Side-chain recognition between a minibinder and an HxlR-type helix-turn-helix protein

The target was a protein containing an HxlR-type helix-turn-helix domain, a fold associated with DNA binding.

Target sequence: MEKAKGTRSADADGAGAEQHHPAACDGALSKAFSFLGKRWNGVILATLQHGPLGFAELRRAVEGISDSVLSERLSELSAAGLAHREVEPGPPVTVRYRLTPDGTALMPILSELAGWASRHLPDTPTARRGGRG

Starting minibinder, 74 residues: SNLSFEERLQEARNTARDGFREGLMTEGQYVTFRSEFDRIEEIYENGDEDEDPEYMLYIAKLLILILIEERKNQ

Co-folded model of the target and the binder:
């Protein structure tokens, strides 16, 4: 079974949003919040940009993430079609995660977003509080 | 700064509302921002183990500004 059911159709719910106020949420923006608003998603994808990794390798590379949060994020990224869980045969059988083509294509977009934020937002809320007051 | 979280959240709500009033976002986008601000407020008030309302507010402000900036450049 492919993991792609519903994953590529990010805007299906948004297509009906204009019919009856107030049920008119924007599906694409809602998915952007679901992805961008979760602290670890971008870091996990950036880490996988360097090649496939197992769970323990990811856990070590993404500082501060717990096992339960990492497991949840990987499941969500796989359901979104951005990462793919692979079972590699051989002794021992191993599990690795890699970016899908969509996940790979997303990385330059995230880099542009970070650059835009750096140019147009004066500070981050936490960095500013830790700096000078 | 001296602004409370609630004041910063209200600033973001006002920015989205003004952008919508100026035709810089669709109604669906505006409704989505309002829903997200409500969710951010709930998380701030009740706490959550995995979600950080400061980070969520930052992302919401970012997306508002991107949408407004894109429409102004049309």
């Amino acid at each position: 079974m492919e993991k792609a059911k519903g994953t590529r159709s990010a805007d299906a719910d948004g297509a009906g949003a204009e019919q009856h106020h107030p049920a008119a949420c924007d599906g694409a923006l809602s998915k952007a919040f679901s992805f961008l608003g979760k602290r670890w998603n971008g870091v996990i994808l950036a880490t996988l940009q360097h090649g496939p990794l197992g769970f323990a390798e990811l856990r070590r590379a993404v500082e501060g993430i717990s096992d339960s949060v990492l497991s949840e994020r990987l499941s969500e990224l796989s359901a979104a079609g951005l990462a793919h869980r692979e079972v590699e045969p051989g002794p021992p059988v191993t599990v690795r995660y890699r970016l899908t083509p969509d996940g790979t294509a997303l990385m330059p977009i995230l880099s542009e977003l970070a650059g835009w934020a750096s140019r147009h937002l004066p500070d981050t809320p936490t960095a500013r509080r830790g700096g000078r007051g | 700064s001296n602004l409370s979280f609630e004041e910063r959240l209200q600033e973001a709500r006002n920015t989205a509302r003004d952008g919508f009033r100026e035709g810089l976002m669709t109604e669906g986008q505006y409704v989505t921002f309002r829903s997200e601000f409500d969710r951010i407020e709930e998380i701030y008030e009740n706490g959550d183990e995995d979600e950080d309302p400061e980070y969520m507010l930052y992302i919401a402000k970012l997306l508002i500004l991107i949408l407004i900036e894109e429409r102004k450049n049309q």

The site took in the target's stretch from P22 to R39, a helical patch around V69 and R73, and the segment from L113 to P125. The binder faced it mainly with its second and third helices. Every structure and binding effect described here was computed, not measured. Each mutant was made from the incumbent, the best design up to that point, and compared with it.

1. The Q29L mutant lost heavily to the incumbent on predicted affinity. Binder Q29, in helix 2, had rested against target D26 and L29; with leucine there, no reliable complex could be modelled. A polar amide may suit the neighbourhood of an aspartate better than pure hydrocarbon does. Glutamine stayed.

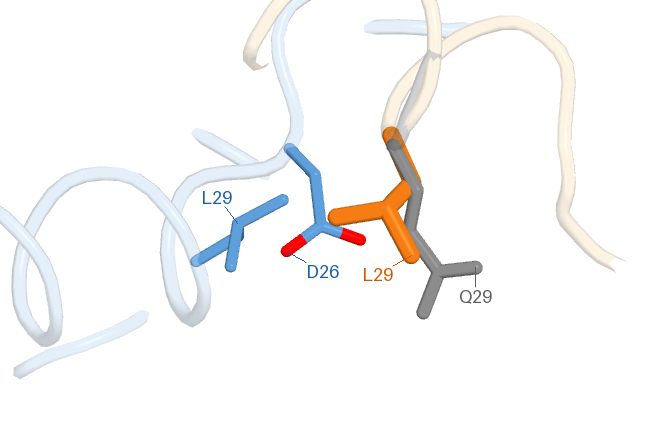
Q29L overlaid on the earlier pose near target D26 and L29, with the old side chain gray, the new one orange and target residues blue. These views use one predicted model apiece and draw its polar contacts as dashes; some don't hold up in repeat predictions, and the text doesn't count them.

2. According to the prediction, Y55W made the binder far better at holding the target. The tyrosine, in helix 3, had hydrogen-bonded to the backbone of target L36 and lain against G37 and R39. Tryptophan preserved these interactions and also reached P125. Its broader ring probably covered this surface more fully, and the mutant became the incumbent.

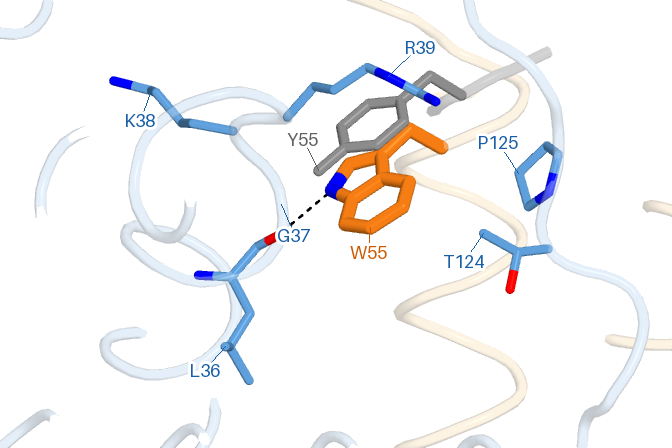
Y55W with target L36, G37, K38, R39, T124 and P125.

3. Judged against the incumbent, E36N conferred essentially no change in predicted binding. Glutamate and asparagine at this helix 2 position both touched target F33, suggesting that the contact needed neither the charge nor the extra length. The mutant was not kept.

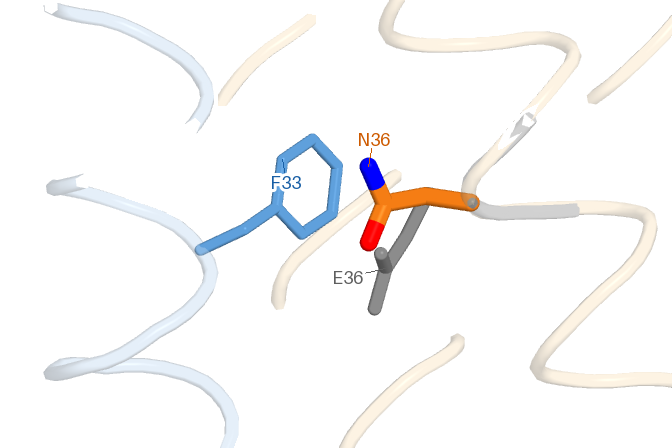
E36N beside target F33, with the old binder overlaid on the new pose.

4. The V31N mutant was computed to perform on par with the incumbent. Like the valine, asparagine in helix 2 touched target C25, and it added a hydrogen bond to the backbone of A24 as the pose shifted. That bond may merely have repaid the cost of taking an amide out of water. Valine was retained.

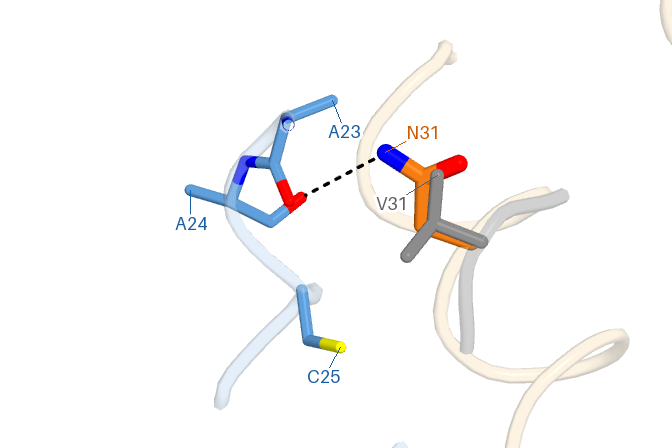
V31N with target A23, A24 and C25.

5. The W55S mutant lost by a wide margin on predicted affinity. The binder's tryptophan had spanned target L36, G37, R39 and P125, whereas serine yielded no trustworthy pose. With tyrosine falling between the two, the series suggested that this position rewarded a large aromatic surface. Tryptophan remained.

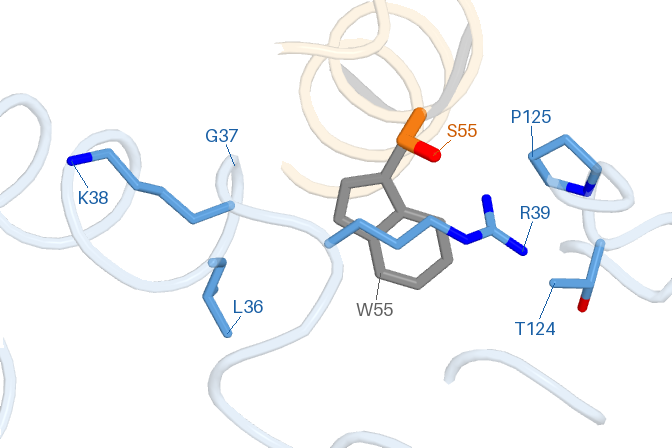
W55S overlaid on the earlier pose near target L36, G37, K38, R39, T124 and P125.

6. In the calculation, E69D left the binder no better or worse at holding the target. The glutamate in helix 3 had leaned on target W116, and the shorter aspartate made no lasting contact. That interaction apparently contributed little, and the incumbent stood.

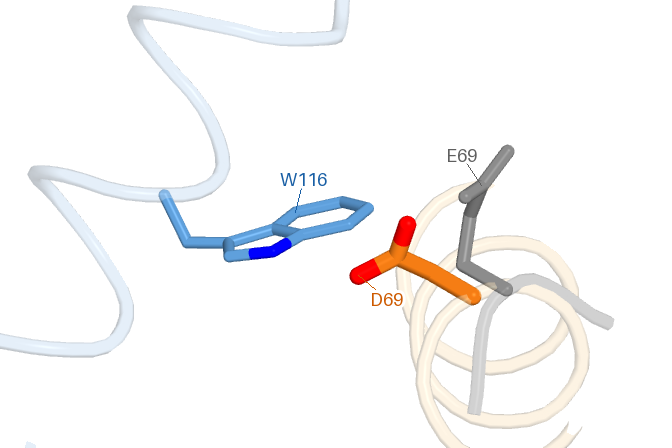
E69D beside target W116.

7. Together, G28M, D38Y and E69W conferred diminished predicted binding. In helix 2, binder G28 had formed a backbone-to-backbone hydrogen bond with target D26. Methionine instead lay against A24, C25 and D26, without that bond, and the pose moved. Binder position 38 stayed clear of the target, while W69 touched target W116 as glutamate had. Losing glycine's close approach was a plausible cause, though it was not isolated. All three mutations were dropped.

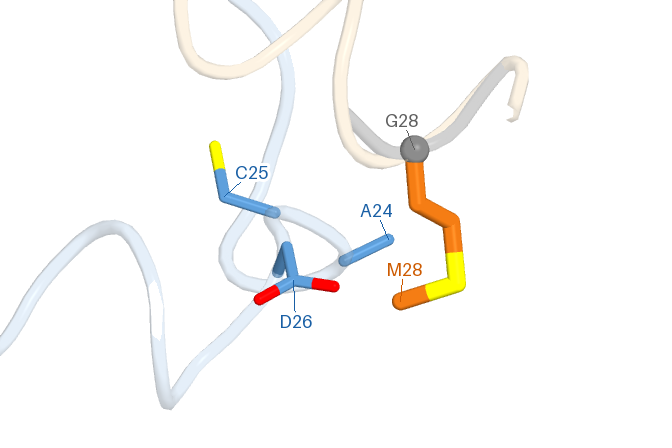
G28M with target A24, C25 and D26, the old binder overlaid on the new pose.

8. The mutant combining Q29R, T32N and R39M was predicted to perform far worse than the incumbent and was discarded. No dependable pose emerged. Binder Q29 had met target D26 and L29, while binder T32 had hydrogen-bonded to the D26 backbone and nestled against L29 and F33. Binder R39 had made no persistent contact, so suspicion fell on the other two helix 2 mutations, without distinguishing between them.

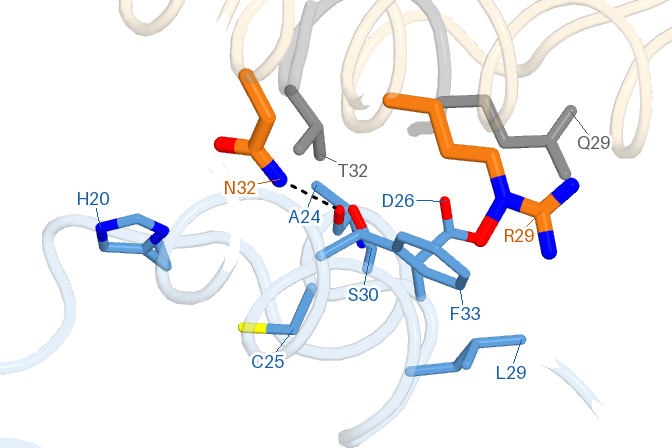
T32N and Q29R with target H20, A24, C25, D26, L29, S30 and F33.

9. The T32D mutant fell far behind the incumbent on predicted affinity. Aspartate still bonded to the backbone of target D26 and touched L29, and it gained contact with C25 and a backbone bond to G27. However, it lost target F33 and brought a negative charge close to D26. Repulsion and the loss of threonine's methyl group probably outweighed the added bonding. Threonine stayed.

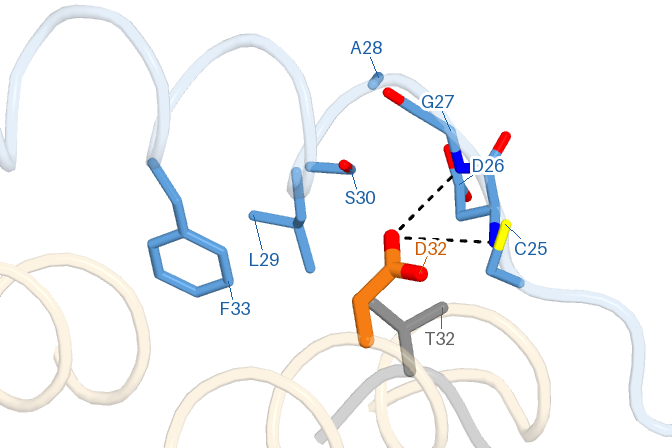
T32D with target C25, D26, G27, A28, L29, S30 and F33.

10. According to the prediction, T32V, D52Y and L62A together made the binder much worse at holding the target. No credible complex was obtained. Valine lacked the hydroxyl with which binder T32 could bond to the target D26 backbone. Tyrosine could not reproduce the salt bridge from binder loop residue D52 to target R39. Alanine cut short the helix 3 leucine that had fitted among target L113, W116, A117 and L121. Any of these might have been responsible, and none was kept.

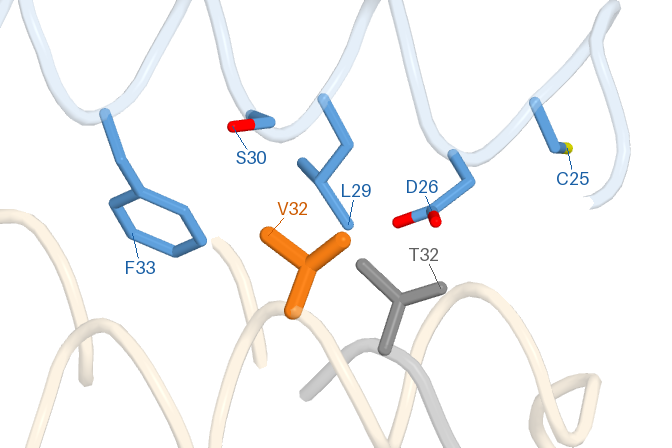
T32V with target C25, D26, L29, S30 and F33.

11. Judged against the incumbent, E36N, D50S and E69D jointly conferred improved predicted binding. Binder loop residue D50 had touched target V69 and sat near the like-charged E72. Serine gave up the V69 contact and removed the charge, while keeping a backbone hydrogen bond to R73. Binder N36 and D69 touched target F33 and W116, respectively. Since those two mutations had each been neutral alone, relief of repulsion was the likeliest explanation, although D50S was never tested singly. All three passed into the new incumbent.

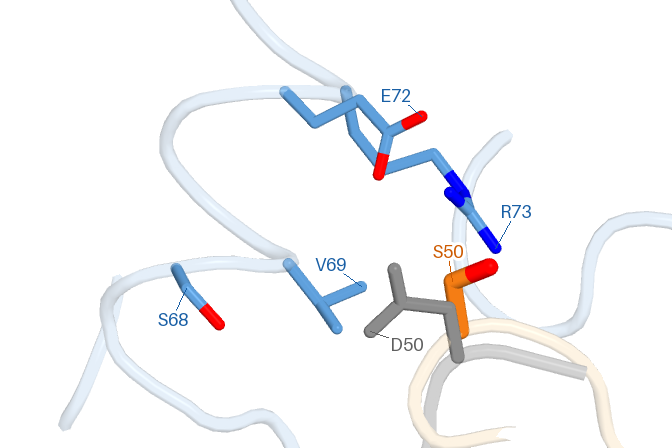
D50S with target S68, V69, E72 and R73.

12. The mutant carrying V31I, T32D and L63M was computed to perform far below the incumbent. Binder I31 lost valine's contacts with target A23 and C25. D32 again approached the charge of target D26, and it bonded to the G27 backbone instead of D26 while losing S30 and F33. In helix 3, M63 retained leucine's contacts with target L29 and F33, but binder L67 parted from L29. T32D, already damaging alone, could have accounted for the loss. The set was rejected.

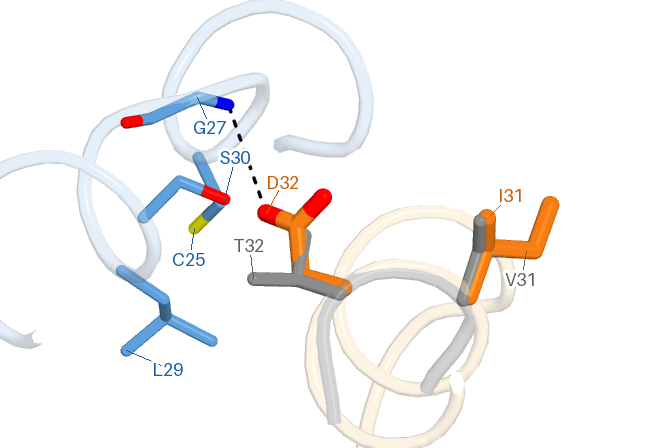
T32D and V31I with target C25, G27, L29 and S30, the old binder overlaid on the new pose.

13. The S35M mutant tied with the incumbent on predicted affinity. Serine in helix 2 had no regular partner on the target, whereas methionine reached C25. The added contact was perhaps too peripheral to matter, and serine was retained.

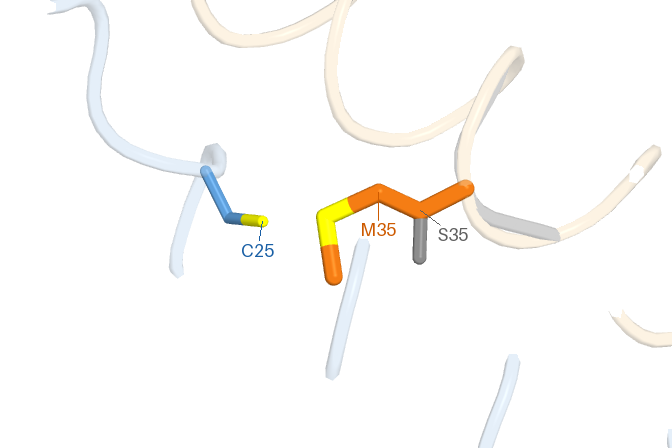
S35M beside target C25, with the old binder overlaid on the new pose.

14. In the calculation, E11L, R21E and F37L together made the binder worse at holding the target. Positions 11 and 21 in helix 1 and 37 in helix 2 made no sustained target contact before or after, and binder L63 even gained one with target L36. The contacts did not explain the loss; an effect on the binder's own fold was possible. The incumbent stood.

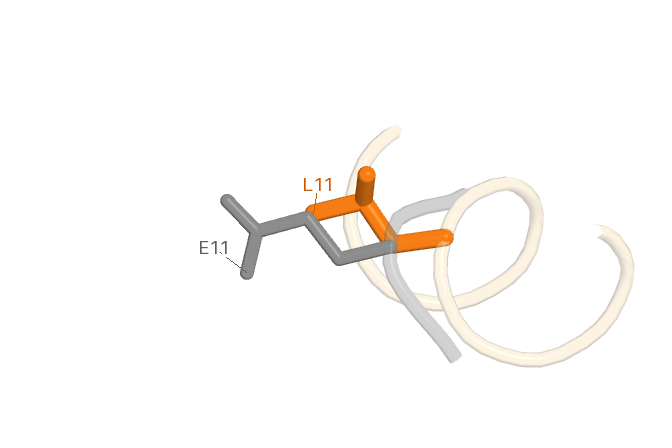
E11L, with no target residue close enough to be drawn.

15. The combination of S50G, E54R and I66V conferred weaker predicted binding. Glycine kept the binder loop's backbone bond to target R73. In helix 3, arginine only grazed target P125, as glutamate had, and valine still met W116. With the partners unchanged, the cause was unclear, although a looser loop or thinner coverage of W116 was conceivable. None was carried forward.

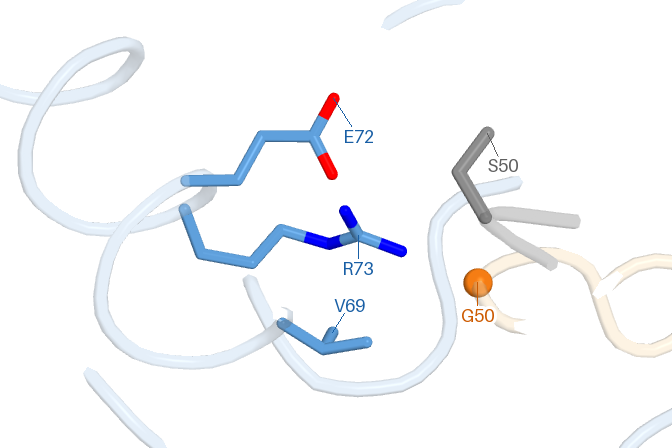
S50G with target V69, E72 and R73.

16. The mutant with Q29S, I59K and L62Q was predicted to perform far worse than the incumbent and was set aside. It could not be placed on the target with confidence. Serine shortened the side chain that had met target D26 and L29. Lysine put a charge where binder I59 had covered target L36 and G37, and glutamine put an amide into the nonpolar patch of L113, W116, A117 and L121. Burying polar groups was probably costly, but the individual effects were not separated.

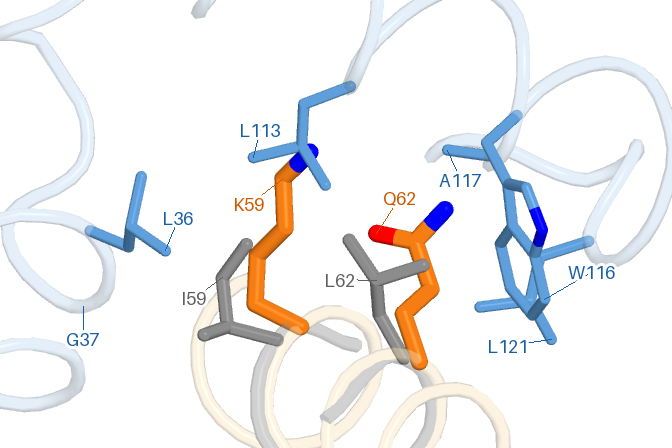
L62Q and I59K overlaid on the earlier pose near target L36, G37, L113, W116, A117 and L121.

The best design overall was mutant 11, which differed from the start by E36N, D50S, Y55W and E69D. Its interface was modelled with confidence, and its predicted binding was far better than that of the starting design.

Final sequence: SNLSFEERLQEARNTARDGFREGLMTEGQYVTFRSNFDRIEEIYENGDESEDPEWMLYIAKLLILILIDERKNQ

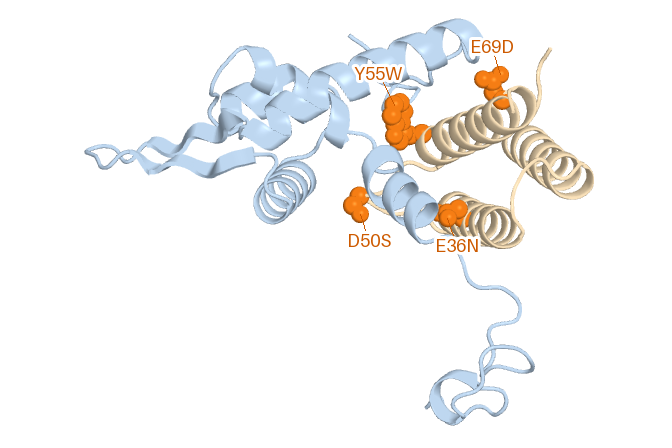
The final complex, with the target pale blue, the binder pale orange and the side chains that differ from the start as orange spheres.

The predictions favored a binder that paired a close polar fit around target D26 with broad nonpolar coverage nearby. In helix 2, that meant Q29 and the small, uncharged T32, which combined a hydrogen bond with contact to target L29 and F33. In helix 3, it meant tryptophan at 55, over target L36, G37 and R39. Evidence from combined mutations also supported binder G28, hydrophobic I59 and L62, an acidic residue at 52 opposite target R39, and serine at 50 near target E72. Binder positions 31, 35, 36 and 69 tolerated some substitutions, and new contacts at 31 and 35 brought no predicted gain. The changes to avoid were leucine at 29, a small side chain at 55, negative charge beside target D26 or, less certainly, E72, and probably polar groups on the hydrophobic face of helix 3.